A binder for this HNH nuclease domain-containing protein from Mycoplasmatota faces a mixed chemical problem. The site combines an exposed strand at the start of the chain, scattered hydrophobic side chains and several lysines. Polar groups covered by a binder lose their water and generally need new partners.

Target sequence: MALINQKKAMEIWEFWLGNKTEDKDFAGRRIVKSAYNVRNSVCGWNIDHLIPITKGGKTTYGNCYPINIKTNEIKADQTTWTDNNTRWQVQKIEPTEYENSDGSTSLVKTYNYIPIDQD

Starting binder: MRKVEYKGEIWQVESKDPNISDEEIRKQIDIAMEVAERVGKKLDIDPGLLSLDLLEGEVDYKGKFFDVDIEMKNPSIEELVEKVLKALKKL

Predicted starting complex, target first:
């Protein structure tokens, strides 16, 4: 069972988006950092598990990304789906490097949203 | 994914059990928070930087992921703390 509170969601935002106060998710929907879990906002966002927990996904930086709430509702627990006439698939990509607090470097298994041909 | 209110905060929850109650989810959050508090005190770290999934045996500290071997049925808080501390020895 994955449990994400606001503090963890902000850590994930900062990992991928740094100091940005807003961006667009992979599907082009707006996300604003201060609008975490704001239900009636066009820019509300929460954390997506690219590979869902129900399909063996883990709560790691490489499998967690901030996306617009509507984008997350459309994707749901799917790993292949259609959003605004684009067919999307979760695919494993090159691992992400990050620097640990002790100066060492870690590699984390990383997934991304990949547009694919419709068929 | 579900949203569950816990002590005035909305949590994102994803579970392999689609029928798990909000009450059981809040119980798991209570356990995770208590374990994080005790581990943080013992290691002199901010418990808020720990993310614990004690049903799946997973711990995250500042983005560093650890597997925790929890094979006990109905483990006590003390047993959970000991398992998490063992997993975090690599810090």
């Amino acid at each position: 069972m994955a449990l994400i509170n606001q503090k963890k969601a902000m850590e994930i935002w900062e990992f991928w988006l740094g100091n940005k106060t807003e961006d667009k998710d992979f599907a082009g929907r707006r996300i604003v950092k201060s609008a975490y879990n704001v239900r009636n906002s066009v820019c509300g966002w929460n954390i997506d598990h690219l590979i869902p927990i129900t399909k063996g996904g883990k709560t790691t930086y490489g499998n967690c990304y901030p996306i617009n709430i509507k984008t997350n509702e459309i994707k749901a627990d799917q790993t292949t789906w259609t959003d605004n006439n684009t067919r999307w698939q979760v695919q494993k990509i090159e691992p992400t490097e990050y620097e640990n607090s002790d100066g060492s470097t870690s590699l984390v298994k990383t997934y991304n949203y990949i547009p694919i041909d419709q068929d | 994914m579900r949203k569950v209110e816990y002590k005035g905060e909305i949590w994102q929850v994803e579970s392999k059990d689609p029928n798990i109650s909000d009450e059981e989810i809040r119980k798991q959050i209570d356990i995770a928070m208590e374990v994080a508090e005790r581990v943080g005190k013992k290691l002199d770290i901010d418990p808020g930087l720990l993310s614990l999934d004690l049903l799946e045996g997973e711990v995250d500290y500042k983005g560093k992921f650890f597997d925790v071997d929890i094979e006990m049925k109905n483990p006590s808080i003390e047993e959970l703390v000991e398992k998490v501390l063992k997993a975090l020895k690599k810090l």

The binder begins with its second strand paired to the target's Ala2 and Ile4. All structures here are computed, and every verdict on binding comes from evaluating those models, not from measurement.

## Design 1: Lys3

What does glutamine in place of Lys3 do, in the binder's first strand?

Prediction: Binding is improved. Lysine only grazes the target's Asn37, Asn46 and Ile69, whereas glutamine hydrogen-bonds to Asn37. A neutral amide probably suits this polar patch, which also holds the target's Arg39. The mutation is kept.

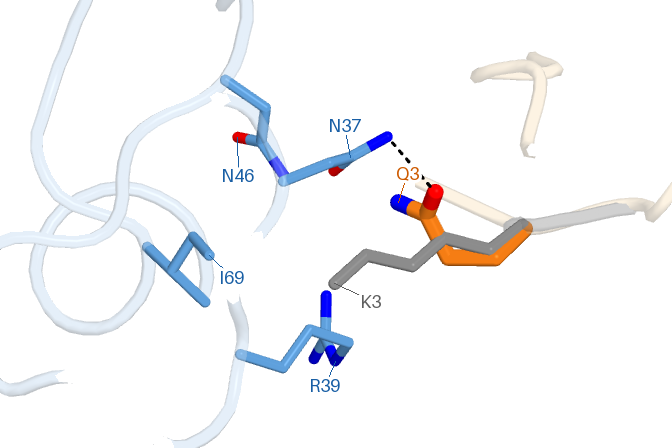
Glutamine in place of Lys3 near Asn37 and Arg39, with the old side chain gray, the new one orange and target residues blue. Dashes in these pictures mark polar contacts in a single prediction; the text follows the consensus of the predictions, so the two can differ.

## Design 2: Leu55

How does glutamine in place of the binder's loop residue Leu55 fare?

Prediction: The design is far more likely to bind, by the model. Leucine hardly reaches the target's Met1, but glutamine hydrogen-bonds to its backbone, which a hydrocarbon side chain cannot do. The binder's Gln3 also gains a bond to the target's Arg39. Gln55 is carried forward.

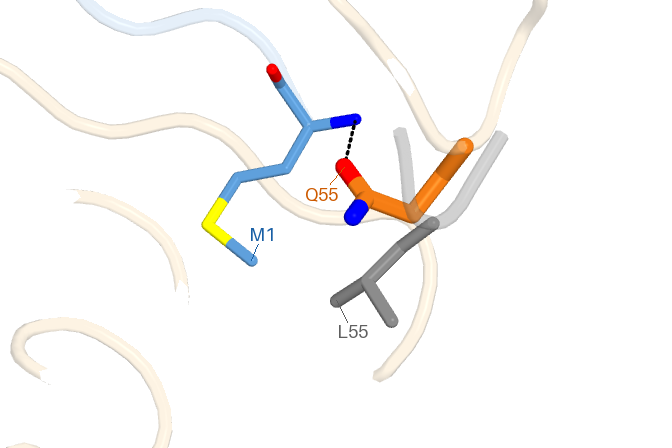
Glutamine in place of Leu55, beside the target's Met1.

## Design 3: Gln3

What about arginine in place of the binder's Gln3?

Prediction: Binding is essentially unchanged. Arginine touches the target's Asn37 and Arg39 without glutamine's hydrogen bonds, and brings positive charges together. The contacts do not explain why this costs so little. Gln3 stays.

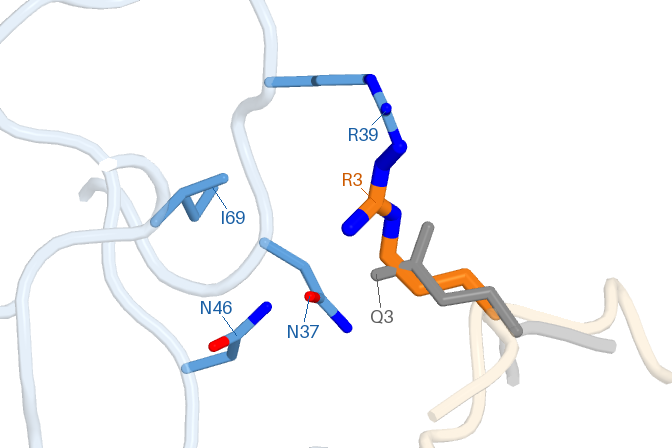
Arginine in place of Gln3, near the target's Asn37 and Arg39.

## Design 4: Leu49

Does methionine in place of Leu49, in a binder loop, matter?

Prediction: It makes little difference to binding. Both side chains rest against the target's Lys7, and neither can pair with its charge. Leucine remains.

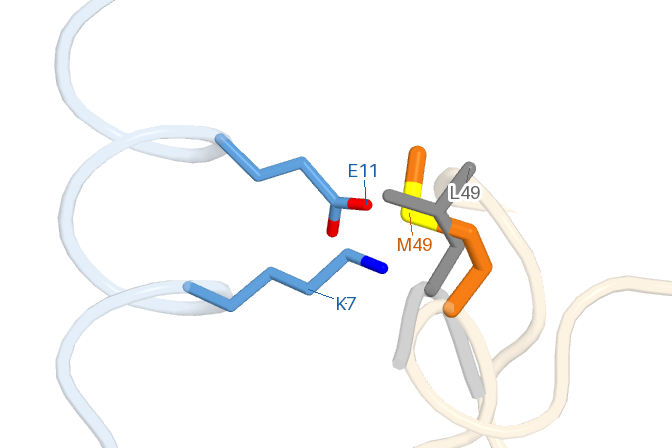
Methionine in place of Leu49, near the target's Lys7 and Glu11.

## Design 5: Leu49 and Asp67

What follows from aspartate in place of Leu49 together with glutamate in place of Asp67, in the binder's fifth strand?

Prediction: The pair improves binding. Asp49 turns simple contact with the target's Lys7 into a salt bridge, despite the like charge of Glu11 nearby. Glu67 forms a salt bridge with the target's Lys58, where the shorter aspartate had no lasting contact. Either mutation could be responsible, and both enter the best design so far.

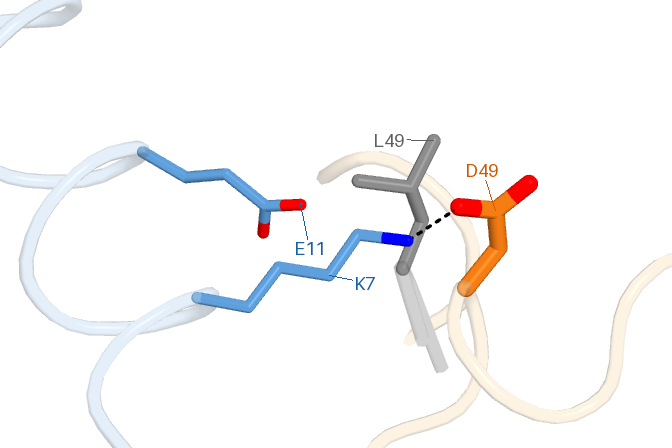
Aspartate in place of Leu49, near the target's Lys7 and Glu11.

## Design 6: Val13

How does the binder's second strand respond to arginine in place of Val13?

Prediction: Binding is sharply reduced. Valine nestles against the target's Met1 and Leu3, while arginine only brushes Ala2 and Leu3. A long, charged side chain seems ill suited to this hydrophobic spot, so valine stays.

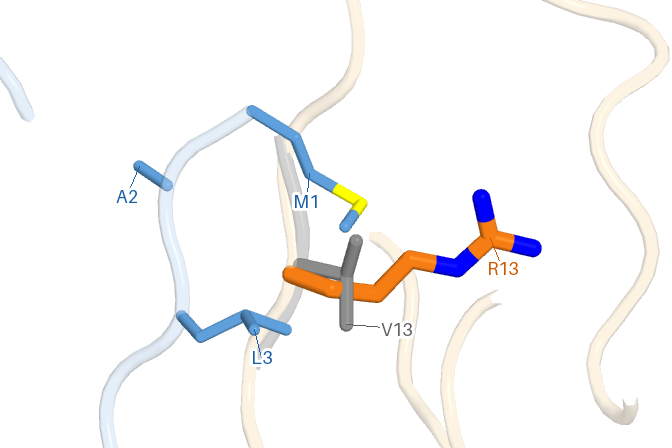
Arginine in place of Val13, with the target's Met1, Ala2 and Leu3.

## Design 7: Glu56

What happens with valine in place of Glu56, in a binder loop?

Prediction: This greatly impairs binding. Glutamate lies against the target's Met1 and hydrogen-bonds to its backbone. Valine makes only glancing contact, probably lacking both the reach and the polarity needed. Glu56 is retained.

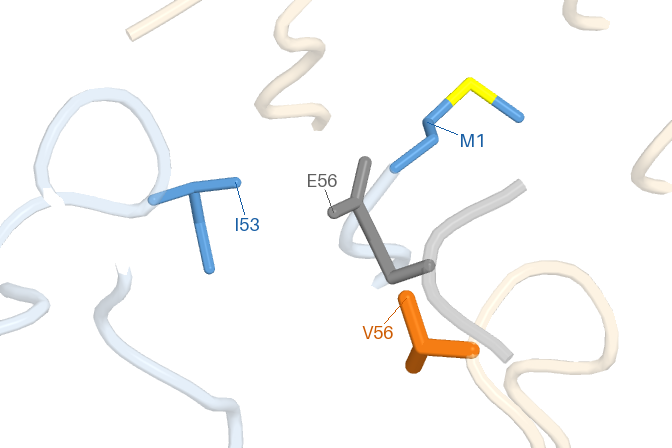
Valine in place of Glu56, near the target's Met1 and Ile53.

## Design 8: Glu14

And methionine in place of Glu14, in the binder's second strand?

Prediction: The design is about as likely to bind, by the model. Backbone pairing with the target's Ala2 survives. Glutamate's hydrogen bonds to the target's His49 and Ile53 backbone give way to nonpolar contact with Ala2, Ile4, His49 and Ile53, which may compensate. The mutation is not adopted.

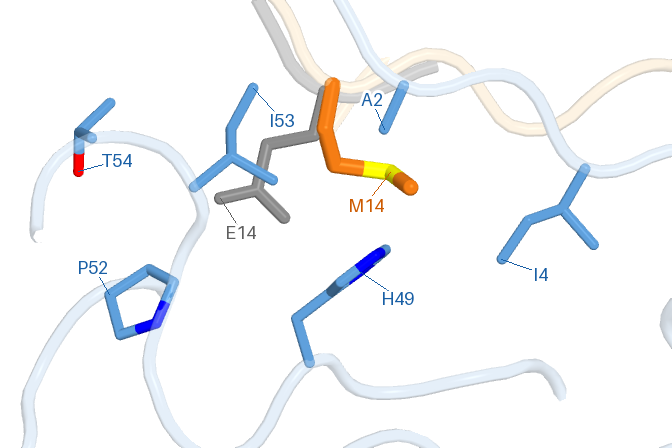
Methionine in place of Glu14, among the target's Ala2, Ile4, His49 and Ile53.

## Design 9: Gln12

What is the effect of glutamate in place of Gln12, on the same binder strand?

Prediction: Binding falls steeply. Like glutamine, glutamate pairs with the target's Ile4 backbone and hydrogen-bonds to Tyr36 and the Ile47 backbone, so the contacts explain little. Burying a charge may be costly here. Glutamine stays.

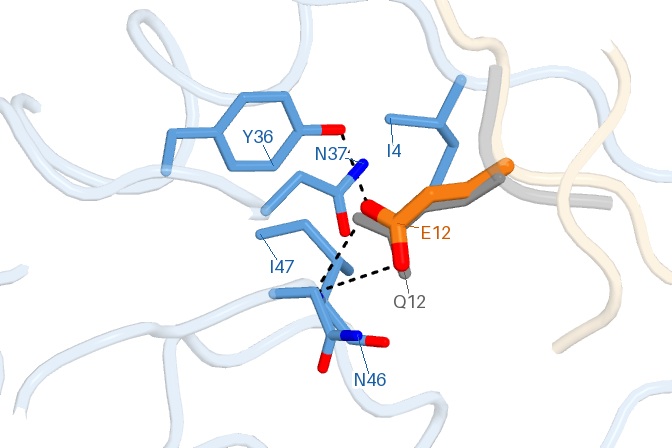
Glutamate in place of Gln12, near the target's Ile4, Tyr36 and Ile47.

## Design 10: Gln12

How does leucine in place of the binder's Gln12 compare?

Prediction: The model finds this design much less likely to bind. Leucine keeps the strand pairing and touches the target's Ile4, Tyr36, Asn46 and Ile47, but loses the hydrogen bonds to Tyr36 and Ile47. Nonpolar contact apparently cannot replace the amide, and leucine is dropped.

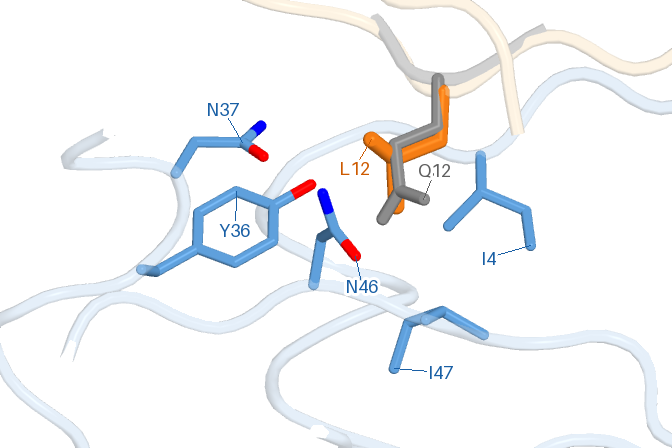
Leucine in place of Gln12, near the target's Tyr36, Asn46 and Ile47.

## Design 11: Asp53

What does leucine in place of Asp53 do, in the binder's third strand?

Prediction: Binding is heavily impaired. Aspartate hydrogen-bonds to the target's Thr59 and Leu3 backbone, whereas leucine merely leans on Thr59. The binder's Glu56 also loses its hold on the target's Met1. This polar network seems important, and Asp53 remains.

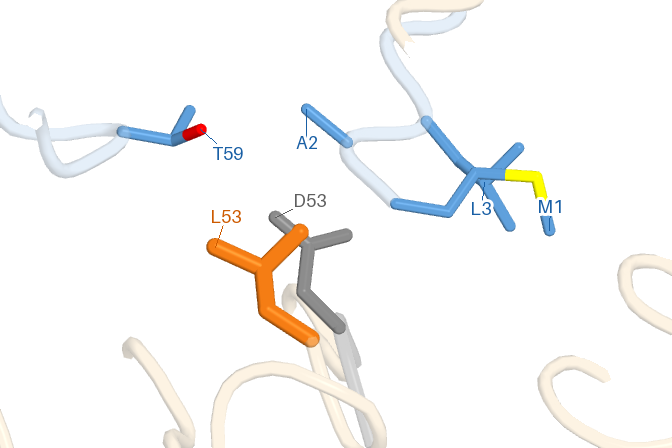
Leucine in place of Asp53, near the target's Ala2, Leu3 and Thr59.

## Design 12: Glu9

What comes of serine in place of Glu9, in the binder's second strand?

Prediction: A large loss of binding follows. Glutamate hydrogen-bonds to the backbone of the target's Gln6, while serine, probably too short, finds no stable partner. Glu9 stays.

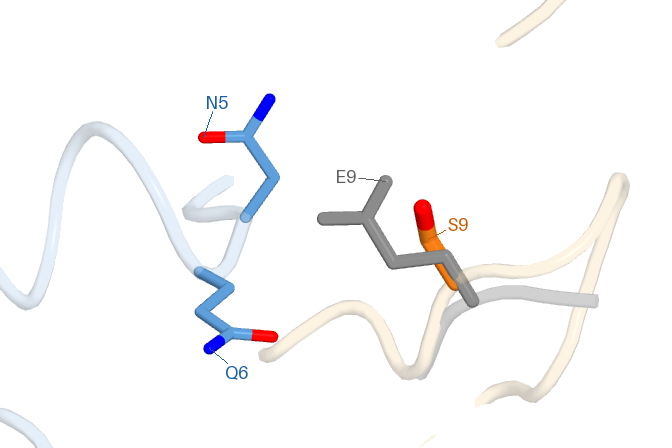
Serine in place of Glu9, near the target's Asn5 and Gln6.

## Design 13: Gln12

How does histidine in place of the binder's Gln12 fare?

Prediction: Binding is greatly reduced. Histidine preserves pairing with the target's Ile4 and touches Ile47, but loses the bonds to Tyr36 and the Ile47 backbone. Its rigid ring may misplace its polar atoms. It is set aside.

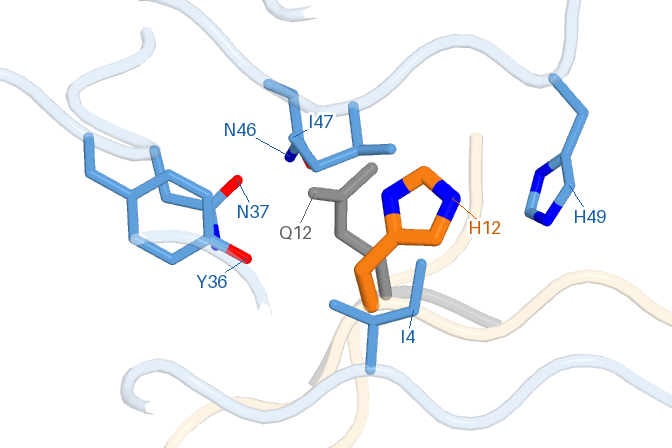
Histidine in place of Gln12, near the target's Ile4, Tyr36 and Ile47.

## Design 14: Glu9 and Gln55

What if the binder carries aspartate in place of Glu9 and arginine in place of Gln55?

Prediction: Binding holds roughly level. Aspartate keeps the bond to the target's Gln6 backbone and adds one to Asn5. Gln55, by now simply resting on the target's Met1, gives way to an arginine that scarcely meets it. The effects could be small or could cancel, and neither mutation is kept.

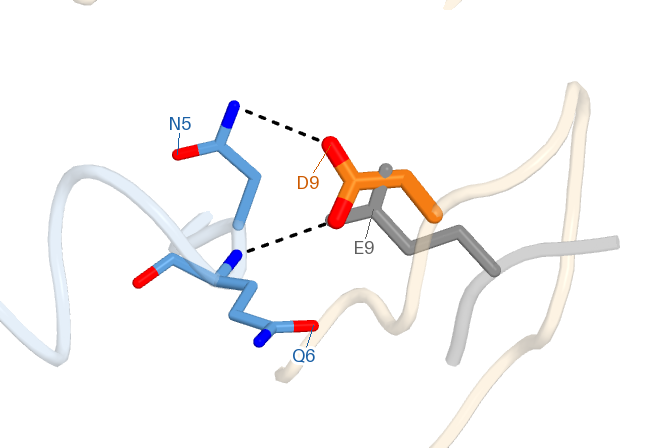
Aspartate in place of Glu9, near the target's Asn5 and Gln6.

## Design 15: Ile25

Does leucine in place of Ile25, in the binder's first helix, change anything?

Prediction: It impairs binding. Both isomers touch the target's Met1, so the contacts give no clear reason, though their different branching may affect the fit. Isoleucine stays.

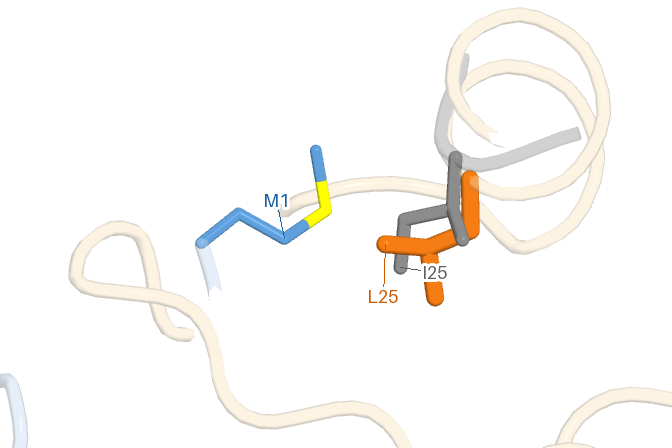
Leucine in place of Ile25, beside the target's Met1.

## Design 16: Glu9

What about lysine in place of the binder's Glu9?

Prediction: The design is less likely to bind, by the model. Lysine loses the bond to the target's Gln6 backbone and makes no lasting contact. With serine also unfavorable, this suggests a need for an acceptor that reaches that backbone. Lysine is not kept.

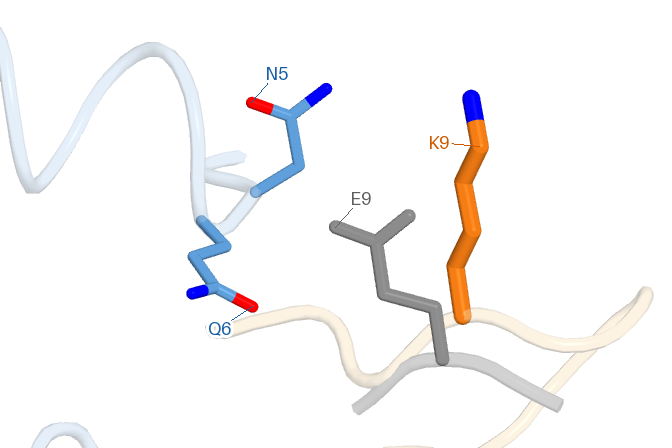
Lysine in place of Glu9, near the target's Asn5 and Gln6.

## Design 17: Gln12

What does tyrosine in place of the binder's Gln12 bring?

Prediction: Binding drops markedly. Tyrosine keeps the strand pairing and touches the target's Ile4 and Asn46, without glutamine's bonds to Tyr36 and Ile47. Taken together, the replacements suggest that this pocket favors a slim, neutral amide. Gln12 remains.

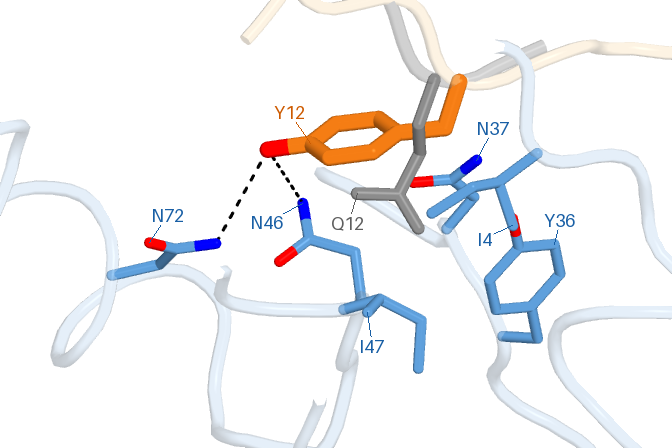
Tyrosine in place of Gln12, near the target's Ile4, Tyr36, Asn46 and Ile47.

## Design 18: Phe65

How does tyrosine in place of Phe65 behave, in the binder's fifth strand?

Prediction: Binding is reduced. Phenylalanine lies against the target's Lys58 and Thr60, but tyrosine keeps only Thr60. The added hydroxyl finds no target partner and may shift the ring. Phe65 stays.

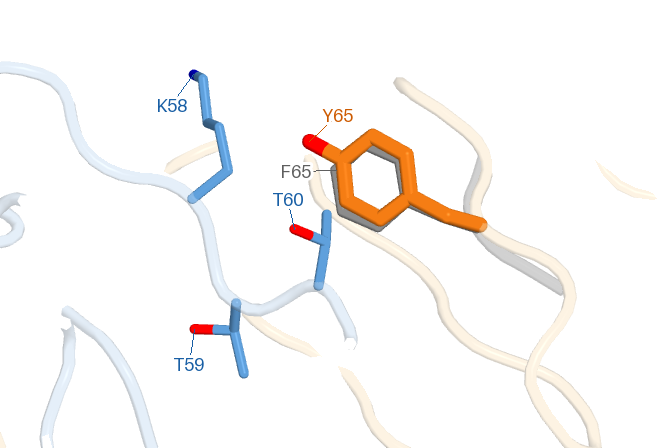
Tyrosine in place of Phe65, near the target's Lys58 and Thr60.

## Design 19: Lys64

What results from arginine in place of Lys64, also in the binder's fifth strand?

Prediction: The design is more likely to bind, by the model. Lysine only touches the target's Asn100. Arginine keeps that contact and adds a salt bridge to Asp102 and a hydrogen bond to Ser104, probably because its broad guanidinium group can span both. The mutation is kept.

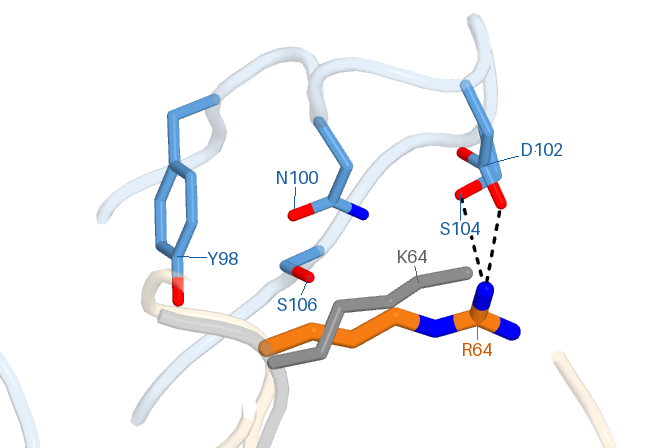
Arginine in place of Lys64, near the target's Asn100, Asp102 and Ser104.

## The best design overall

Design 19 carries Gln3, Asp49, Gln55, Arg64 and Glu67. Its interface is modelled with confidence, and predicted binding is much improved over the start.

Its sequence: MRQVEYKGEIWQVESKDPNISDEEIRKQIDIAMEVAERVGKKLDIDPGDLSLDLQEGEVDYKGRFFEVDIEMKNPSIEELVEKVLKALKKL

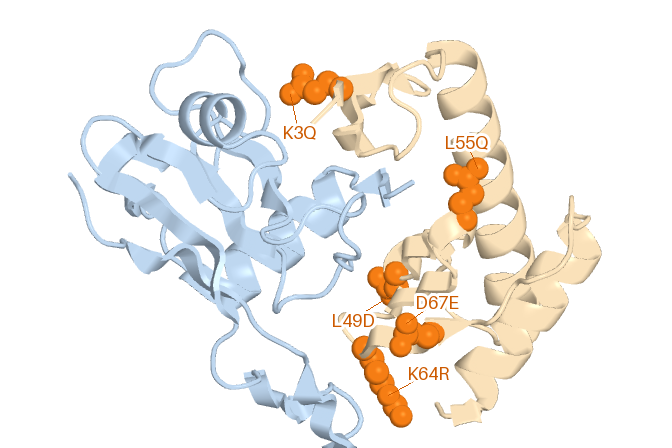
The final complex, with the target pale blue, the binder pale orange and side chains that differ from the start as orange spheres.

## What this target wants

The predictions favor a binder strand paired with the target's Ala2 and Ile4. Along it, they prefer an acid at binder position 9, glutamine at 12 and a compact hydrophobe at 13, while 14 accepts glutamate or methionine. Around the target's first residues, they favor the binder's Ile25 and the polar Asp53, Gln55 and Glu56, although Gln55 has no steady contact in the final model.

Farther out, the models favor glutamine at binder position 3 facing the target's Asn37, arginine at 64 facing Asp102, and phenylalanine at 65 against Lys58 and Thr60. Acids at binder positions 49 and 67, facing the target's Lys7 and Lys58, are supported only as a pair.

The predictions argue against replacing the binder's Gln12, putting arginine at 13, losing the acid at 9, or placing hydrophobes at 53 and 56. Even conservative mutations at 25 and 65 reduce predicted binding.